# Redesigning an antibody Fv against ribonuclease P protein component 2

The target was ribonuclease P protein component 2 from Candidatus Bathyarchaeota archaeon: MPKPAGNNRKKPEKTKPRLHSPRCLPSQERKRLPQRIRRRYIAVKIDGNHPFNGKTLQDAVWNNMLRLFGEYGASQAELFLVEYDPERQQAIFCCSHKSLDLVKASIVATTKIGEEKTAIHILRVSGTLKSLRRKIQTIFL

The starting Fv, numbered sequentially along each chain, was: VH: QVQLQESGPGLVKPSETLSLTCAVSGYSIEDIYLLGWIRQPPGKGLEWIGSIYDSGTTYYNPSLKSRVTISVDTSKNQFSLKLSSVTAADTAVYYCAGIGGVLPRHQNWGQGTLVTVSS VL: QSVLTQPPSVSAAPGQKVTISCSGSSSNIGSHHVSWYQQLPGTAPKRLIYDNKYRSSGIPDRFSGSKSGTSATLGITGLQTGDEADYYCGTNDSSGNVVFGGGTKLEIK

Predicted complex (target, then binder):
């Protein structure tokens, strides 16, 4: 059984994705004085038989990113799961603007999560959460 | 965990202005999509007073529109209601409520505060 | 009175199922999503259902919602004594107003 070339067991990226990251919230965007980071927000629909927890969903996308683009590519993405609604099967990811295509590719590469046949469809990409809210949200208090 | 809490005088005299504040904790008010005030006269149903969206757009119940002002103070993480020229008909439990986050899955209500309009 | 019409009360025994209707018009329920609220005695309302059929966080699957035409329905199965409460439907109208039903008192037994 051949070992992959250059394969060392590596710990997950220290800035691993987290549910509801403060870095991706509008209030944190307003407080940033350095302008080195622009964000992109990606609304998705999960097409599968049952909901997963947020960690499982995020790990699936993260692992696809590692496979497709390696640890350096994945670490540059700053992928975060901003919000997840398992009842509606919808989620919002956040990433750096420079890694948008890499993250989109990793999302759409999903065909299974665990043993469950699962597809993830991109609904909308936006530079702001406000724009996403108007496109994906029905409005009632 | 997002929490909303109403505060203000429990007793207001007729013709004066009812003024309430909703304090938001556990979350920045800038991240909340929709905030609203709802009231409930004792033993009666729910009546929407007005709402404010993160865009600043406001909607008011037409029956109250001439008397109501809703505003947000982001520096204090607070949301407020003013209802002018009150009468006994404005006696009710007043609730603030909001939808936190981008997706509408989570909605939170305050515990409510009774405001009595009486001489 | 209320823009949305609900029965004033319904009753059933523990373990049974009930439905609560909410009737409106083409300008509200017919064109907009419906939410359902539970108000236990002495407490604030809690949203059970949003966007016609999705359960809010922490709401068990014995609560369900549906919408057809200008009417909406809340279903509750496996009734428990703790379900005794007032239930309200709510939606928007075409002018952006929020409208509620008059409420339905659910009595167990």
């Amino acid at each position: 059984m051949p070992k992959p070339a250059g394969n060392n067991r590596k710990k997950p990226e220290k800035t691993k994705p987290r549910l509801h990251s403060p870095r991706c919230l509008p209030s944190q965007e307003r407080k940033r004085l350095p302008q080195r980071i622009r964000r992109r927000y990606i609304a998705v629909k999960i097409d599968g038989n049952h909901p997963f927890n947020g960690k499982t969903l995020q790990d699936a996308v993260w692992n696809n990113m590692l496979r497709l683009f390696g640890e350096y590519g994945a670490s540059q993405a700053e992928l975060f799961l901003v919000e997840y609604d398992p009842e509606r099967q919808q989620a919002i990811f956040c990433c750096s603007h420079k890694s948008l295509d890499l993250v989109k590719a990793s999302i759409v590469a999903t065909t299974k999560i665990g043993e469950e046949k699962t597809a993830i469809h991109i609904l909308r990409v936006s530079g702001t959460l406000k724009s996403l809210r108007r496109k994906i949200q029905t409005i009632f208090l | 965990q997002v929490q909303l809490q109403e505060s203000g005088p429990g007793l207001v005299k007729p013709s004066e202005t009812l003024s309430l504040t909703c304090a938001v904790s556990g979350y920045s008010i800038e991240d909340i999509y929709l905030l609203g005030w709802i009231r409930q006269p004792p033993g009666k149903g729910l009546e929407w007073i007005g709402s404010i969206y993160d865009s600043g757009t406001t909607y008011y119940n037409p029956s109250l529109k001439s008397r109501v002002t809703i505003s947000v103070d982001t520096s204090k993480n607070q949301f407020s209601l003013k209802l002018s020229s009150v009468t006994a008909a404005d006696t009710a439990v007043y609730y603030c409520a909001g939808i936190g986050g981008v997706l509408p899955r989570h909605q939170n209500w305050g515990q409510g505060t009774l405001v009595t309009v009486s001489s | 009175q209320s823009v949305l019409t609900q029965p004033p009360s319904v009753s059933a025994a523990p373990g049974q199922k009930v439905t609560i209707s909410c009737s409106g018009s083409s300008s509200n329920i017919g064109s907009h999503h419906v939410s359902w609220y539970q108000q236990l005695p002495g407490t604030a309302p809690k949203r059970l259902i949003y966007d016609n059929k999705y359960r809010s966080s922490g709401i068990p699957d014995r609560f369900s919602g549906s919408k057809s035409g200008t009417s909406a329905t809340l279903g509750i199965t496996g009734l428990q004594t703790g379900d005794e409460a007032d239930y309200y439907c709510g939606t928007n109208d075409s002018s952006g107003n929020v409208v509620f039903g008059g409420g339905t008192k659910l009595e167990i037994k």

Every structure, and every verdict on whether binding rose, fell or held, came from computation rather than measurement.

## Step 1: light-chain D51->M

Light-chain D51->M ranked far worse than the starting design, which remained the incumbent. This CDR-L2 aspartate had formed a salt bridge with target R88. Neutral methionine could not, a likely cause, although the variant could not be placed reliably on the target.

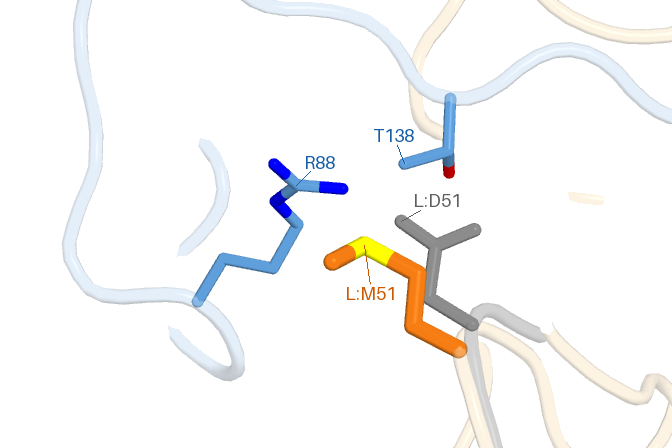
Light-chain D51->M is overlaid on the earlier pose, with the old side chain gray, the new one orange, and target R88 and T138 blue. The close-ups each come from a single predicted structure, whose polar contacts are dashed; only those that persist from model to model count as bonds in the text.

## Step 2: heavy-chain S51->H

Heavy-chain S51->H, in CDR-H2, left predicted binding about level and was not kept. Serine had grazed target L141, while the larger histidine rested against target F140, apparently for no net gain.

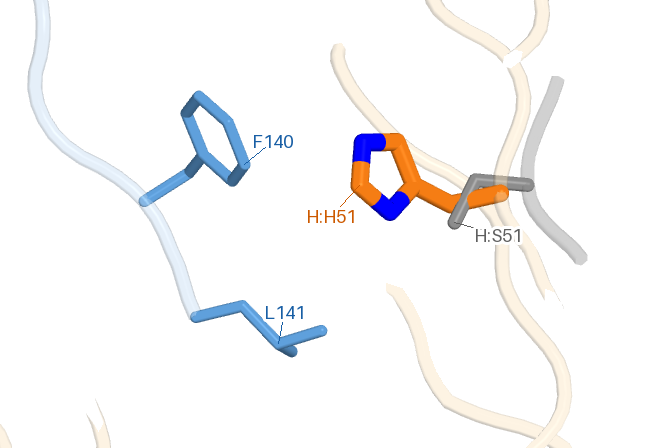
Heavy-chain S51->H is shown with target F140 and L141.

## Step 3: heavy-chain P104->G

Heavy-chain P104->G was predicted to boost binding and became the incumbent. Neither residue did more than brush the target. Elsewhere, heavy-chain I99 gained packing against target L141, while some contacts with target Y84, K130 and R133 lapsed. Flexible glycine may have let CDR-H3 settle better, but the contacts gave no clear explanation.

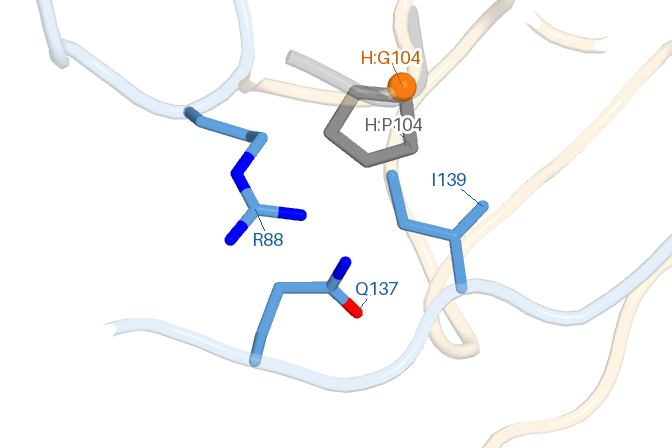
Heavy-chain P104->G appears with target R88, Q137 and I139.

## Step 4: heavy-chain A97->N + light-chain Y50->D

Heavy-chain A97->N + light-chain Y50->D ranked worse and was dropped. In CDR-H3, the polar asparagine pressed against hydrophobic target L141, which alanine had only skimmed. The framework tyrosine had hydrogen-bonded to target D85 and leaned on target R88; aspartate offered just a salt bridge to that arginine. Either replacement could have been responsible.

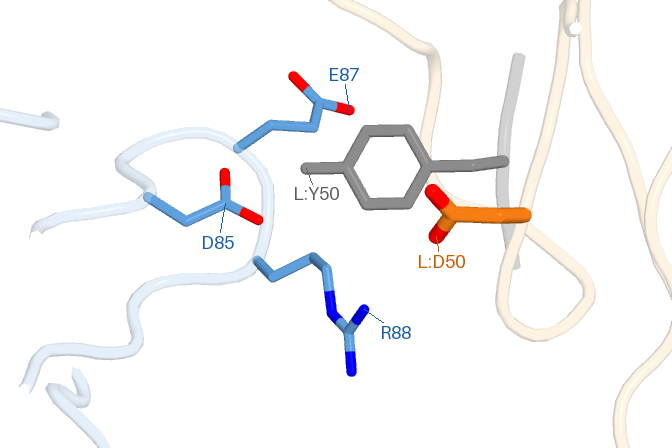
Light-chain Y50->D is drawn with target D85, E87 and R88.

## Step 5: light-chain N92->S + G96->K

With light-chain N92->S + G96->K, both in CDR-L3, the design was more likely to bind, by the model, and both were carried forward. Serine touched target F140 more lightly than asparagine had, and position 96 made no lasting contact before or after. The contacts did not explain the gain, and neither replacement could take sole credit.

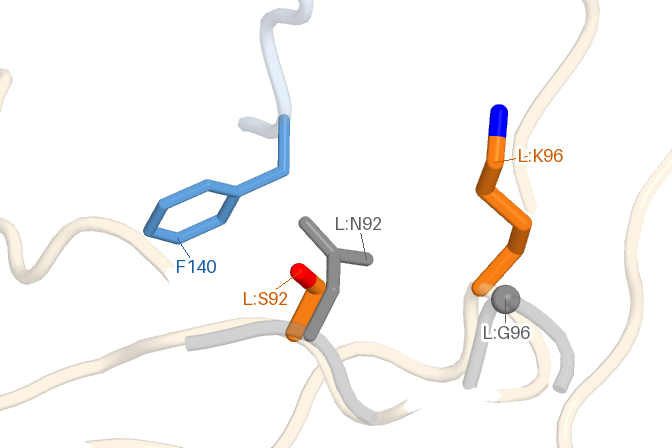
Light-chain N92->S + G96->K is shown with target F140.

## Step 6: heavy-chain G100->I

Heavy-chain G100->I ranked better, giving a new incumbent. Glycine had made no stable contact, and isoleucine only just reached target R133. Nearby, heavy-chain V102 picked up target Q137, while packing on target I92 fell away. The branched side chain perhaps stiffened or repositioned CDR-H3.

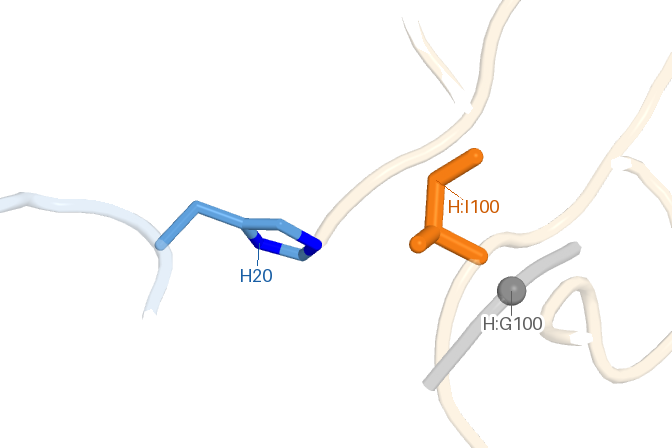
Heavy-chain G100->I appears with target H20.

## Step 7: heavy-chain L103->F

Heavy-chain L103->F ranked about the same, so the incumbent stayed. This CDR-H3 leucine had lain across target E83, Y84, D85, R88, Q90 and A91, its backbone hydrogen-bonded to E83 and R88. Phenylalanine reached target I92 and I136 but gave up Y84 and the bond to E83, seemingly an even trade between hydrophobic residues.

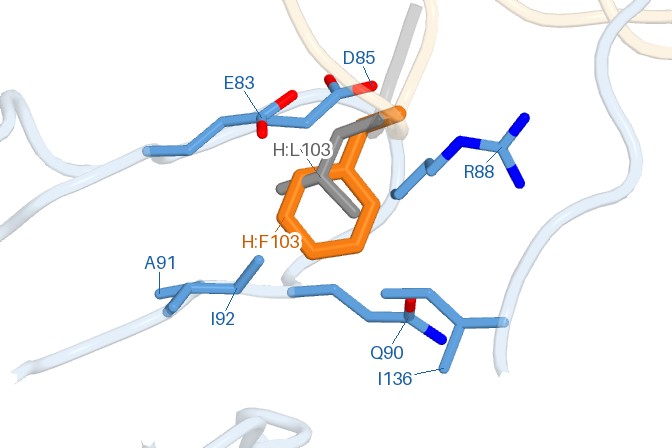
Heavy-chain L103->F is drawn among target E83, D85, R88, Q90, A91, I92 and I136.

## Step 8: heavy-chain D31->N

Heavy-chain D31->N, in CDR-H1, was predicted to diminish binding sharply and was discarded. Aspartate had hydrogen-bonded to both the side chain and backbone of target S27. Asparagine kept a backbone bond to target R133 and touched target P26, but lost L25 and S27. The two residues being so similar in size, the carboxylate's strength as an acceptor probably mattered.

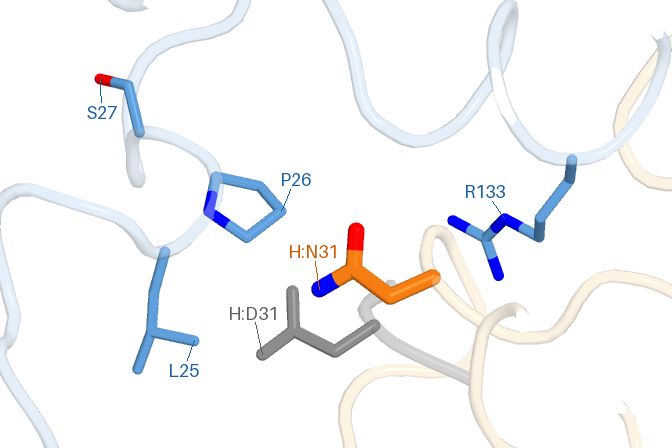
Heavy-chain D31->N is shown with target L25, P26, S27 and R133.

## Step 9: heavy-chain S51->D + L103->E

Heavy-chain S51->D + L103->E was less likely to bind, by the model, and was set aside. The aspartate lost serine's faint contact with target L141. The glutamate retained target Y84 and D85 but shed leucine's other packing and backbone hydrogen bonds. An acid beside target E83 and D85 plausibly met repulsion, though neither replacement was tested alone.

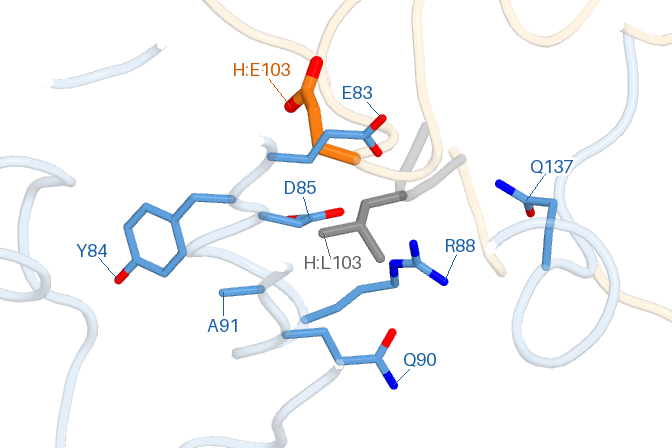
Heavy-chain L103->E appears with target residues including E83, Y84, D85 and R88.

## Step 10: heavy-chain D54->Q

Heavy-chain D54->Q ranked worse, and the incumbent held. A CDR-H2 salt bridge to target R133 became a hydrogen bond, suggesting that a neutral amide was an incomplete substitute for the charge.

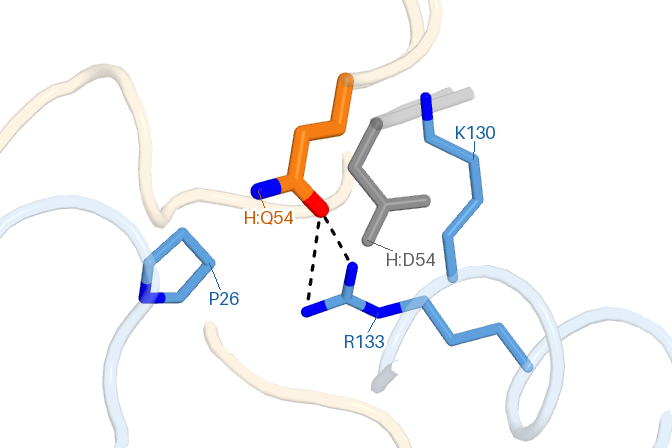
Heavy-chain D54->Q is drawn with target P26, K130 and R133.

## Step 11: light-chain R55->H

By the model, light-chain R55->H made the design far less likely to bind, and it was rejected. The CDR-L2 arginine had formed a salt bridge with target E87; histidine managed only a backbone hydrogen bond there. Shorter and mostly uncharged, it presumably lacked both the reach and the attraction.

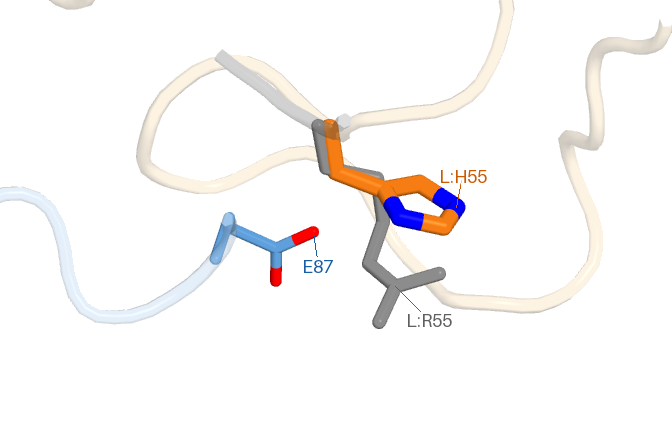
Light-chain R55->H is shown with target E87.

## Step 12: heavy-chain Y33->R + light-chain G90->L

Heavy-chain Y33->R + light-chain G90->L was predicted to diminish binding and went no further. The CDR-H1 tyrosine had rested on target R133 and Q137. Arginine hydrogen-bonded to their backbones but brought positive charge close to R133, and heavy-chain D31 loosened its hold on target S27. In CDR-L3, glycine had grazed target F140, whereas leucine met target L141. Repulsion was a plausible culprit, but leucine's bulk could not be excluded.

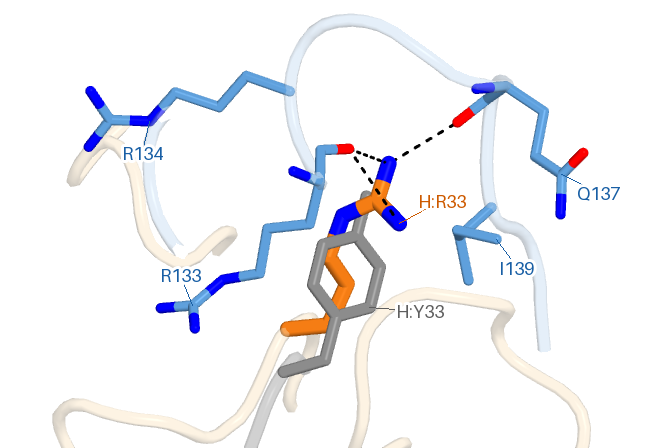
Heavy-chain Y33->R appears with target R133, R134, Q137 and I139.

## Step 13: heavy-chain L103->P

Heavy-chain L103->P ranked far worse, so leucine stayed. The backbone hydrogen bonds to target E83 and R88 vanished, and packing shrank to target E83 and D85. Rigid and lacking an amide hydrogen, proline probably could not fit along this stretch of the target.

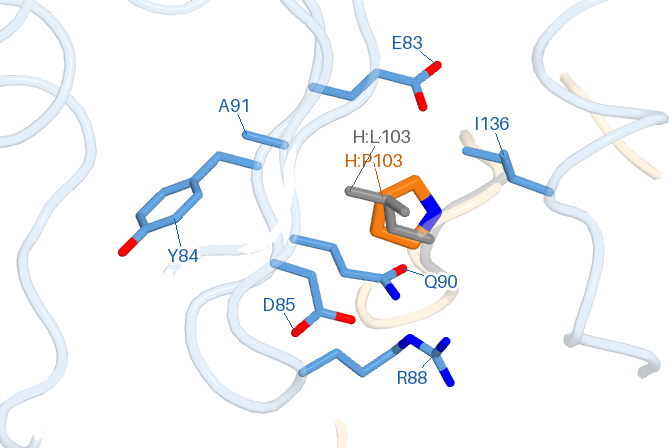
Heavy-chain L103->P is drawn with target residues including E83, Y84, D85 and R88.

## Step 14: light-chain Y54->P

Light-chain Y54->P diminished predicted binding and was not adopted. The tyrosine had covered target E87 and R88, while proline reached only R88. Losing the broad ring, or bending CDR-L2, could have accounted for the decline.

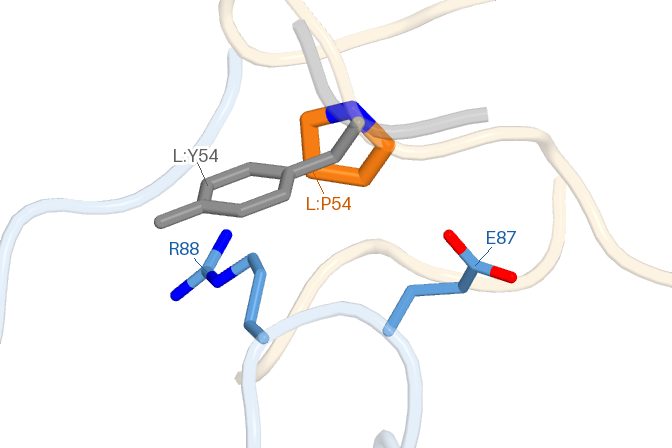
Light-chain Y54->P is shown with target E87 and R88.

## The final design

The overall best carried heavy-chain G100->I + P104->G and light-chain N92->S + G96->K. It ranked far better than the start, with a confidently predicted interface.

Its sequence was: VH: QVQLQESGPGLVKPSETLSLTCAVSGYSIEDIYLLGWIRQPPGKGLEWIGSIYDSGTTYYNPSLKSRVTISVDTSKNQFSLKLSSVTAADTAVYYCAGIIGVLGRHQNWGQGTLVTVSS VL: QSVLTQPPSVSAAPGQKVTISCSGSSSNIGSHHVSWYQQLPGTAPKRLIYDNKYRSSGIPDRFSGSKSGTSATLGITGLQTGDEADYYCGTSDSSKNVVFGGGTKLEIK

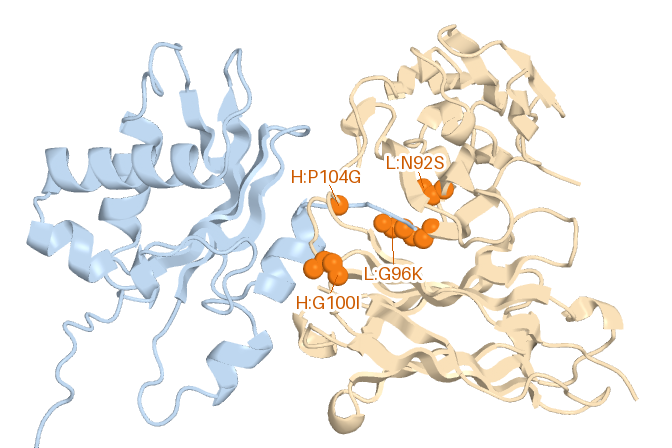
The final complex is shown with the target pale blue, the binder pale orange and the changed side chains as orange spheres.

## What this target wanted

The predictions favored complementary charges: light-chain D51 facing target R88, light-chain R55 facing target E87, and heavy-chain D54 facing target R133. They also favored a carboxylate at heavy-chain 31, accepting hydrogen bonds from target S27.

For packing, they preferred leucine or phenylalanine at heavy-chain 103, with a backbone free to hydrogen-bond, and tyrosine at light-chain 54. Hydrophobic heavy-chain L34 and I99 and light-chain V98 covered target F140 and L141, though these positions were never varied. The gains came at positions with modest direct contact: isoleucine at heavy-chain 100, glycine at heavy-chain 104, and light-chain S92 together with K96.

The changes to avoid, by these predictions, were neutralizing the charged anchors, putting proline at heavy-chain 103 or light-chain 54, and, less certainly, placing like charges beside target R133 or target E83 and D85.